# Minibinder replacements against a cupin type-2 domain-containing protein

The target was a cupin type-2 domain-containing protein from Bacillota.

Target sequence: MAFIEPNPIQATNKADGNGTITIVKLLTPAELDGKCDMYAKVIIPPLCSIGVHEHHGNTETYHILSGTALYNDNGQEVTIGAGTTTFCPDGEKHGIANPSKTEDLVFMALIIKK

Starting binder: GRRREAAARRALRRIIRALLRGDEDRALALVVEFDERHGRVSAEEWAEIREAVYESDSEPIHYFFARINWRLQPVRERKARARGLKRSF

The predicted pose of the binder on its target:
Amino acid sequence: MAFIEPNPIQATNKADGNGTITIVKLLTPAELDGKCDMYAKVIIPPLCSIGVHEHHGNTETYHILSGTALYNDNGQEVTIGAGTTTFCPDGEKHGIANPSKTEDLVFMALIIKK
Amino acid sequence: GRRREAAARRALRRIIRALLRGDEDRALALVVEFDERHGRVSAEEWAEIREAVYESDSEPIHYFFARINWRLQPVRERKARARGLKRSF
Repeated sequence: MAFIEPNPIQATNKADGNGTITIVKLLTPAELDGKCDMYAKVIIPPLCSIGVHEHHGNTETYHILSGTALYNDNGQEVTIGAGTTTFCPDGEKHGIANPSKTEDLVFMALIIKK
Repeated sequence: GRRREAAARRALRRIIRALLRGDEDRALALVVEFDERHGRVSAEEWAEIREAVYESDSEPIHYFFARINWRLQPVRERKARARGLKRSF
């Protein structure tokens, strides 16, 4: 049985987004075992964002834990909340932003390799 | 690279004023103009803009920051294609 220490990192202007976000990596490359590129909790502070980016050779899922997200699905913007799961297929584009002035946006992110 | 000419600092203040008035369309136009004349607004400058307008209750300001870089990506991608650089959509 193993317990893995979370590894928080900060990213500024992730994917040409706005502000500084926290990515809490939950698995190291060893535990990802060549199957996934990332399993993380992401914290986007008020008014910050991840820019629109394309996935190549992998897919990405977000699952919203708390807060409000403005989600960009291949250029179409939609507002989503806690309990929503998004899926960005290989070769498609997405981004996510926190339009709240006061509350963090928190979601899980999973990147599966093809 | 934090040091800016007086003209660029005036341009940043115009962006702030547009946001404080809730005029998102004008603020976007001013940011596009800034990007063309002075280069990208830096991370520090975005933080200054956010701080200057933080107490505004204007709903357009909230969505402006949430999506401003998304609105700039197509402009920047077109400029990169024109210079022969491969895109990263």

All structures and binding outcomes described here were computed rather than measured.

## Binder helix 4 and the end of helix 3

Introducing tryptophan in place of the binder's Arg67 lowered predicted binding. The arginine, on helix 4, had rested against the target's Leu70 and formed a salt bridge with its Glu77. The mutant could not be placed reliably on the target, so the cause can only be inferred: a bulky, neutral ring cannot supply that charge pairing. The starting design remained the running best.

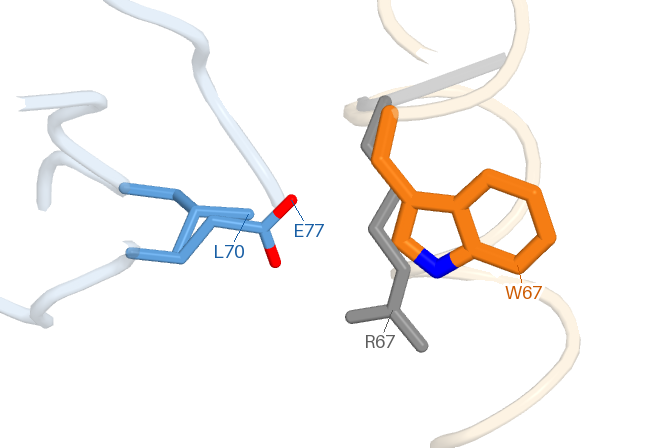
Tryptophan (orange) in place of the binder's Arg67 (gray), with the target's Leu70 and Glu77 in blue. Here and below, any dashes link polar atoms that lie close in one sampled model; a bond that most other predictions lack is treated as absent in the text.

For predicted binding, tyrosine in place of Glu55 was about neutral, and it was not kept. This helix 3 glutamate had only grazed the target's Lys101, and the tyrosine found no lasting partner. At the target's Asp16, binder Gln73 gained packing while binder Asn69 lost a hydrogen bond.

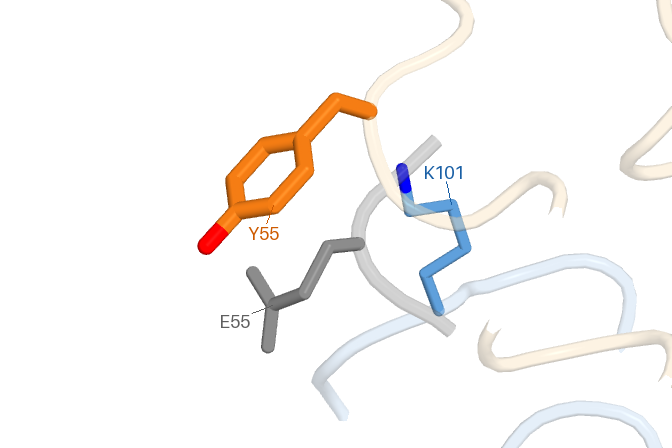
Tyrosine in place of the binder's Glu55, with the target's Lys101.

Next came phenylalanine in place of Trp70 on helix 4, and predicted binding held. The smaller ring still lay against the target's Val52, Leu70, Asn72, Glu77 and Gly95 to Ala97, but lost target Gly51 and the hydrogen bond to the Ile50 backbone. Some contacts with target Asp16 and Lys101 also lapsed. Aromatic packing seemed to matter more here than the indole's hydrogen bond. The running best retained tryptophan.

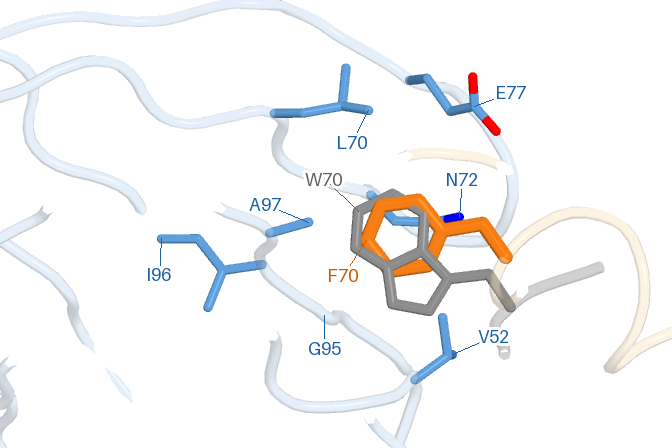
Phenylalanine in place of the binder's Trp70, among target residues including Val52, Leu70, Asn72 and Ile96.

The change to arginine in place of Tyr63 hurt predicted binding and was dropped. The helix 4 tyrosine had covered the target's Leu70 and Pro99, whereas the mutant yielded no trustworthy model of the complex. A flexible, charged side chain probably suited those two nonpolar residues less well than a ring did.

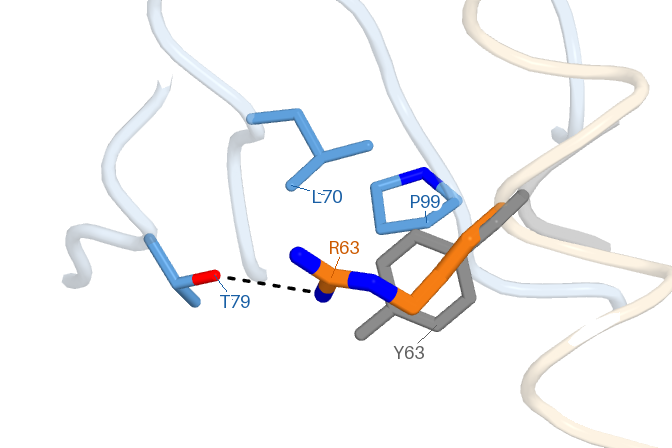
Arginine in place of the binder's Tyr63, with the target's Leu70, Thr79 and Pro99.

## Binder helix 2 and the C-terminal loop

The mutant with leucine in place of Val31 was predicted to bind far better and became the running best. Neither side chain at this helix 2 position made steady contact with the target, and the only gain was binder His62 settling against target Leu47. The contacts did not explain so large an effect. Leucine favors helices more than valine does and may have steadied the binder's own fold.

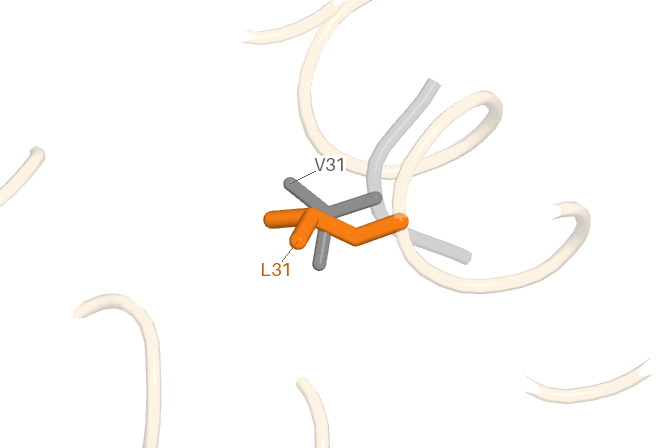
Leucine in place of the binder's Val31, with no target residue near enough to draw.

With Leu31 carried forward, the predicted outcome of tyrosine in place of Arg87 was an improvement. The arginine, in the C-terminal loop, had no stable partner on the target. Tyrosine both packed against and hydrogen-bonded to target Asp16, as a ring tipped with a hydroxyl can. Binder Gln73 also gained packing with target Gly51 and Val52, and binder Phe89 with target Ala15, suggesting a better-seated loop. This double mutant became the running best.

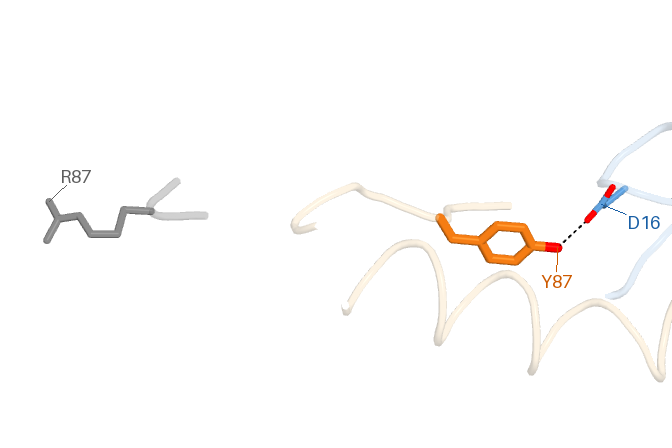
Tyrosine in place of the binder's Arg87 beside target Asp16, with the old binder laid onto the new pose.

## Around the target's Leu47, Pro99 and Lys101

Introducing leucine in place of Ala66 on helix 4 weakened computed binding. Alanine had touched only the target's Pro99, while leucine also reached its Leu47 and Ala97. Other contacts formed nearby, but binder Ser56 lost its backbone hydrogen bond to target Lys101, and binder Asn69 let go of target Gly17. The extra bulk may have nudged the helix out of position. Alanine stayed.

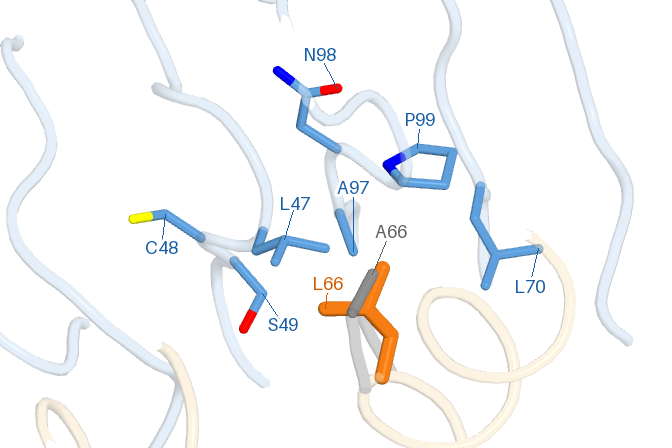
Leucine in place of the binder's Ala66, with target residues including Leu47, Ala97 and Pro99.

For modelled binding, proline in place of Glu59 was neutral, and it was not adopted. Neither residue engaged the target steadily. Binder Trp70 picked up target Tyr71, while binder Phe89 lost its backbone hydrogen bond with target Glu54. Proline was probably tolerated because it lay at the start of helix 4, where a backbone NH is not needed for helical bonding.

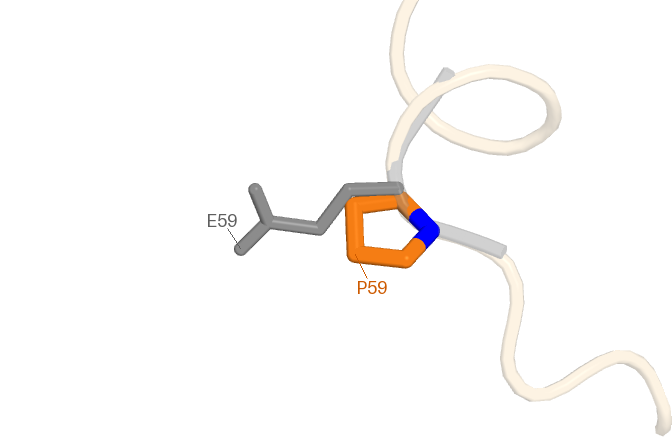
Proline in place of the binder's Glu59, with no target residue close enough to show.

With arginine in place of Tyr54 on helix 3, predicted binding held. Like tyrosine, arginine lay against the target's Leu47 and Lys101 and made a hydrogen bond with the latter. Its long aliphatic stem apparently stood in for the ring. The running best kept tyrosine.

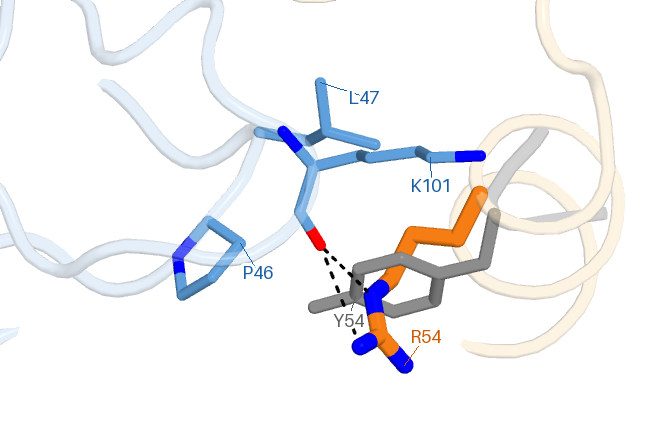
Arginine in place of the binder's Tyr54, with the target's Pro46, Leu47 and Lys101.

The change to asparagine in place of Arg50 hurt predicted binding severely and was discarded. From helix 3, arginine had hydrogen-bonded to the target's Asn18 and stretched along its Leu47 and Cys48. Asparagine merely brushed Asn18 and Leu47, and the hydrogen bonds from binder Asn69 to target Asn18 and from binder Phe89 to target Glu54 disappeared. Though polar, asparagine was probably too short for the job.

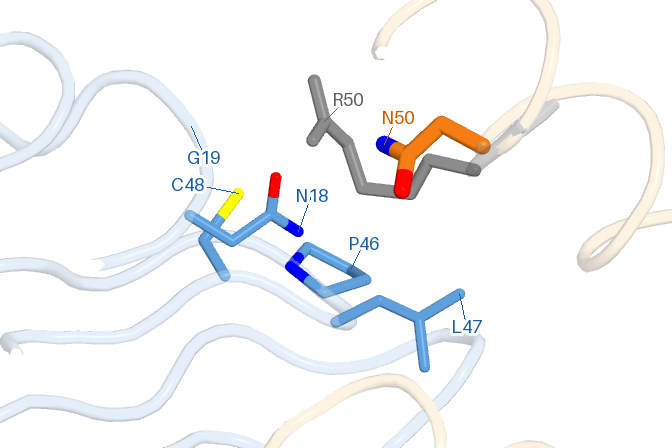
Asparagine in place of the binder's Arg50, with target residues including Asn18, Leu47 and Cys48.

## The middle of binder helix 4

The mutant with leucine in place of Arg71 showed no clear gain or loss in predicted binding and was set aside. It gave up a salt bridge with the target's Glu77, and leucine made no steady contact in return. Binder Arg67 gained packing against that same glutamate, which may explain why the bridge from position 71 seemed dispensable.

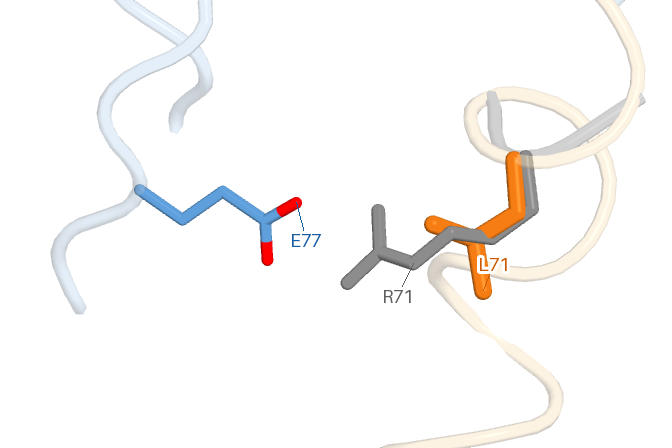
Leucine in place of the binder's Arg71, with the target's Glu77.

The computed outcome of glutamine in place of Asn69 was a loss, so asparagine stayed. Glutamine preserved the hydrogen bonds to the target's Asn18 and to the backbone of its Asp16 and Gly17, but no longer packed against Gly17. Binder Tyr87 and Phe89 lost their packing with target Asp16, as did binder Tyr63 with target Leu70. Fitting an extra methylene into the same bonds may have pushed neighboring surfaces apart.

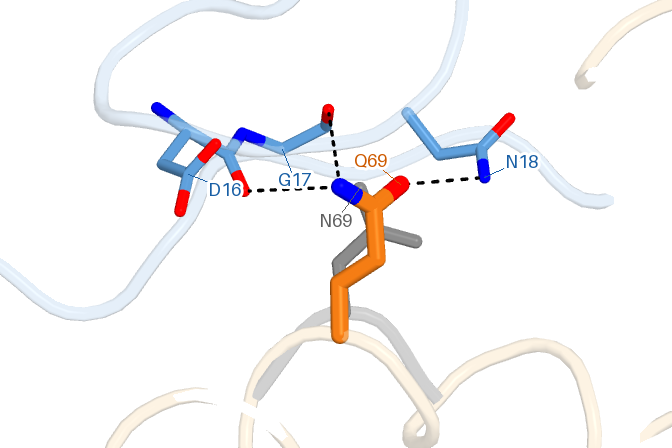
Glutamine in place of the binder's Asn69, with the target's Asp16, Gly17 and Asn18.

Introducing tyrosine in place of Trp70 reduced predicted binding, and the replacement was dropped. Tyrosine kept a hydrogen bond to the target's Ile50 backbone and added one to that of Ile96, but lost packing with target Leu70, Glu77 and Ile96. Since phenylalanine had been tolerated, albeit in the starting design, ring size alone was an unlikely cause. Satisfying the hydroxyl may have drawn the ring away from its packing partners.

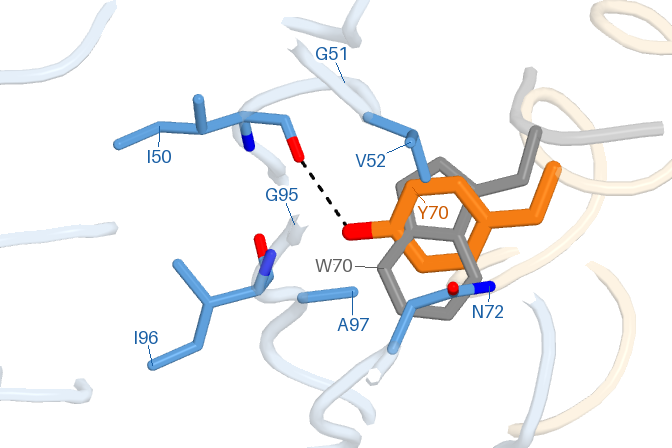
Tyrosine in place of the binder's Trp70, among target residues including Ile50, Val52, Asn72 and Ile96.

## The target's Thr12 to Asn18 stretch and neighboring Leu47

For predicted binding, tyrosine in place of Arg50 was highly detrimental, and arginine was retained. The ring still met the target's Leu47 but lost the hydrogen bond to Asn18 and the contact with Cys48. Binder Trp46 also parted from target Asn18, and binder Val53 and Tyr54 from target Leu47. Together with the asparagine result, this suggested that helix 3 needed a long, flexible hydrogen-bond donor here.

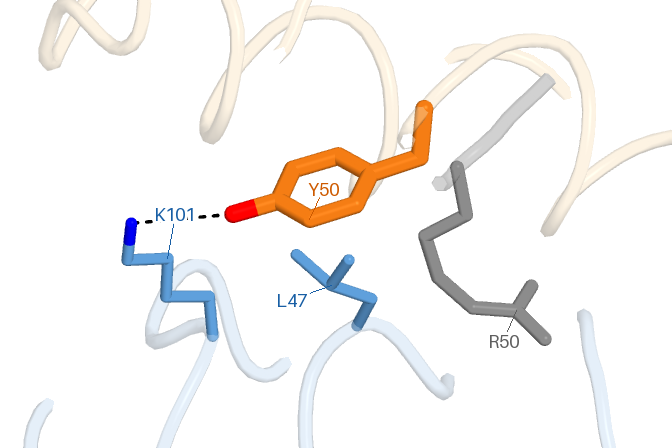
Tyrosine in place of the binder's Arg50, with target Leu47 and Lys101 and the old binder laid onto the new pose.

When serine was put in place of Gln73 on helix 4, predicted binding worsened. Glutamine had spanned the target's Asp16, Gly51 and Val52 and hydrogen-bonded to the Val52 backbone. Serine made only a hydrogen bond to Asp16, presumably lacking the reach to link the two target loops. It was not carried forward.

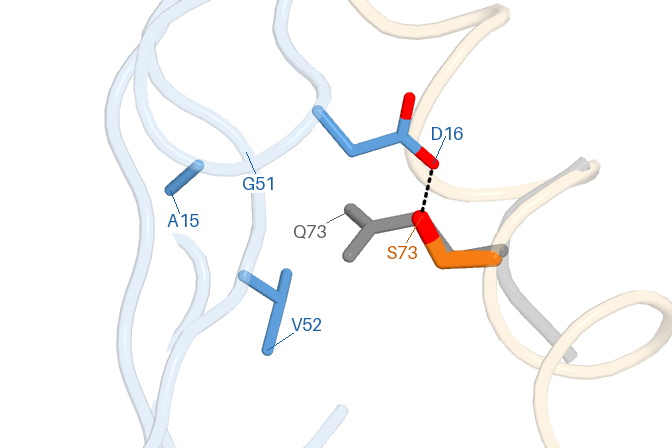
Serine in place of the binder's Gln73, with the target's Ala15, Asp16, Gly51 and Val52.

The change to asparagine in place of Ala43 was neutral for modelled binding. The helix 3 alanine had skimmed the target's Thr12 and Asn13, and asparagine made firmer contact with Thr12. No other contact changed, suggesting that this small addition was worth little. Alanine remained.

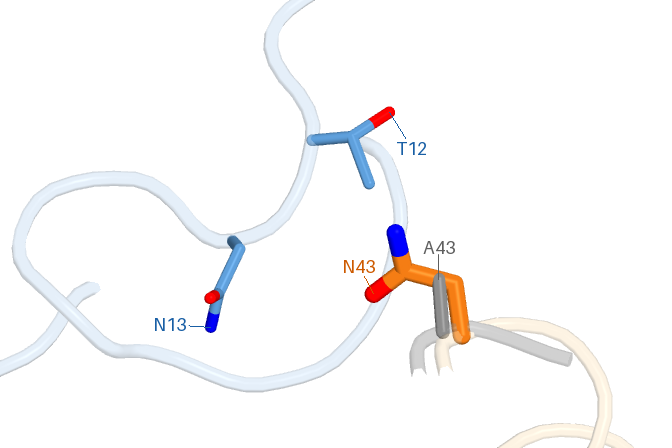
Asparagine in place of the binder's Ala43, with the target's Thr12 and Asn13.

The mutant with glutamate in place of Phe65 was predicted to bind far worse and was rejected. The helix 4 phenylalanine had leaned on the target's Leu47, and with glutamate no dependable bound arrangement emerged. A likely reason was the cost of putting a carboxylate where two hydrophobic side chains had met.

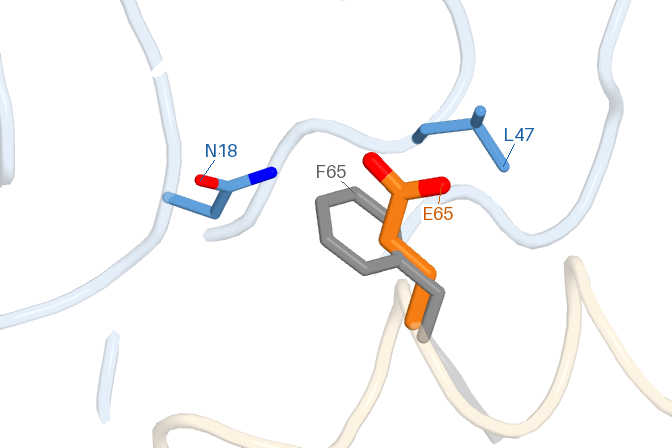
Glutamate in place of the binder's Phe65, with the target's Asn18 and Leu47.

## The interface as a whole

The best design overall carried leucine in place of Val31 and tyrosine in place of Arg87. It was predicted to bind far better than the start, with a confidently modelled interface.

Final binder: GRRREAAARRALRRIIRALLRGDEDRALALLVEFDERHGRVSAEEWAEIREAVYESDSEPIHYFFARINWRLQPVRERKARARGLKYSF

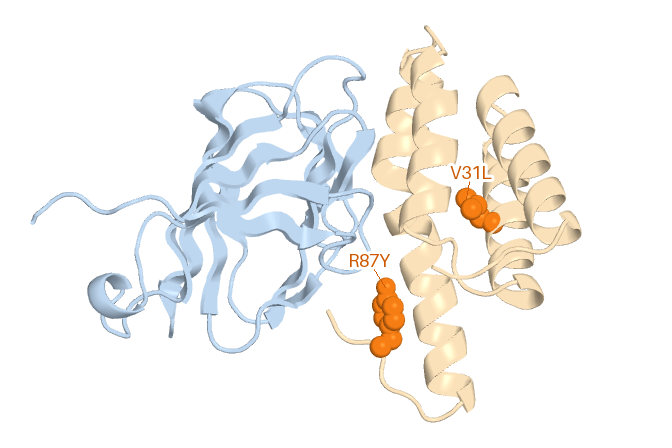
The final complex, with the target pale blue, the binder pale orange and the side chains of binder Leu31 and Tyr87 as orange spheres.

The predictions favored an interface carried mainly by binder helix 4. Position 70 suited an aromatic ring without a hydroxyl, tryptophan or phenylalanine, against the target's Val52, Leu70 and Gly95 to Ala97. The binder's Tyr63 and Phe65 covered nonpolar target residues, its small Ala66 fitted against target Pro99, and its Arg67 paired with target Glu77. The target's loops were best met by amides of matching length, asparagine at binder position 69 and glutamine at 73.

Outside that helix, the predictions favored binder Arg50 to link target Asn18 with Leu47 and Cys48, binder Tyr87 against target Asp16, and leucine at binder position 31, away from direct contact. Binder positions 43, 54, 55, 59 and 71 each tolerated the one replacement tried, without benefit. The binder changes to avoid, by prediction, were charge at 63 or 65, bulk at 66, loss of arginine at 50 or 67, tyrosine at 70, a longer side chain at 69 and a shorter one at 73.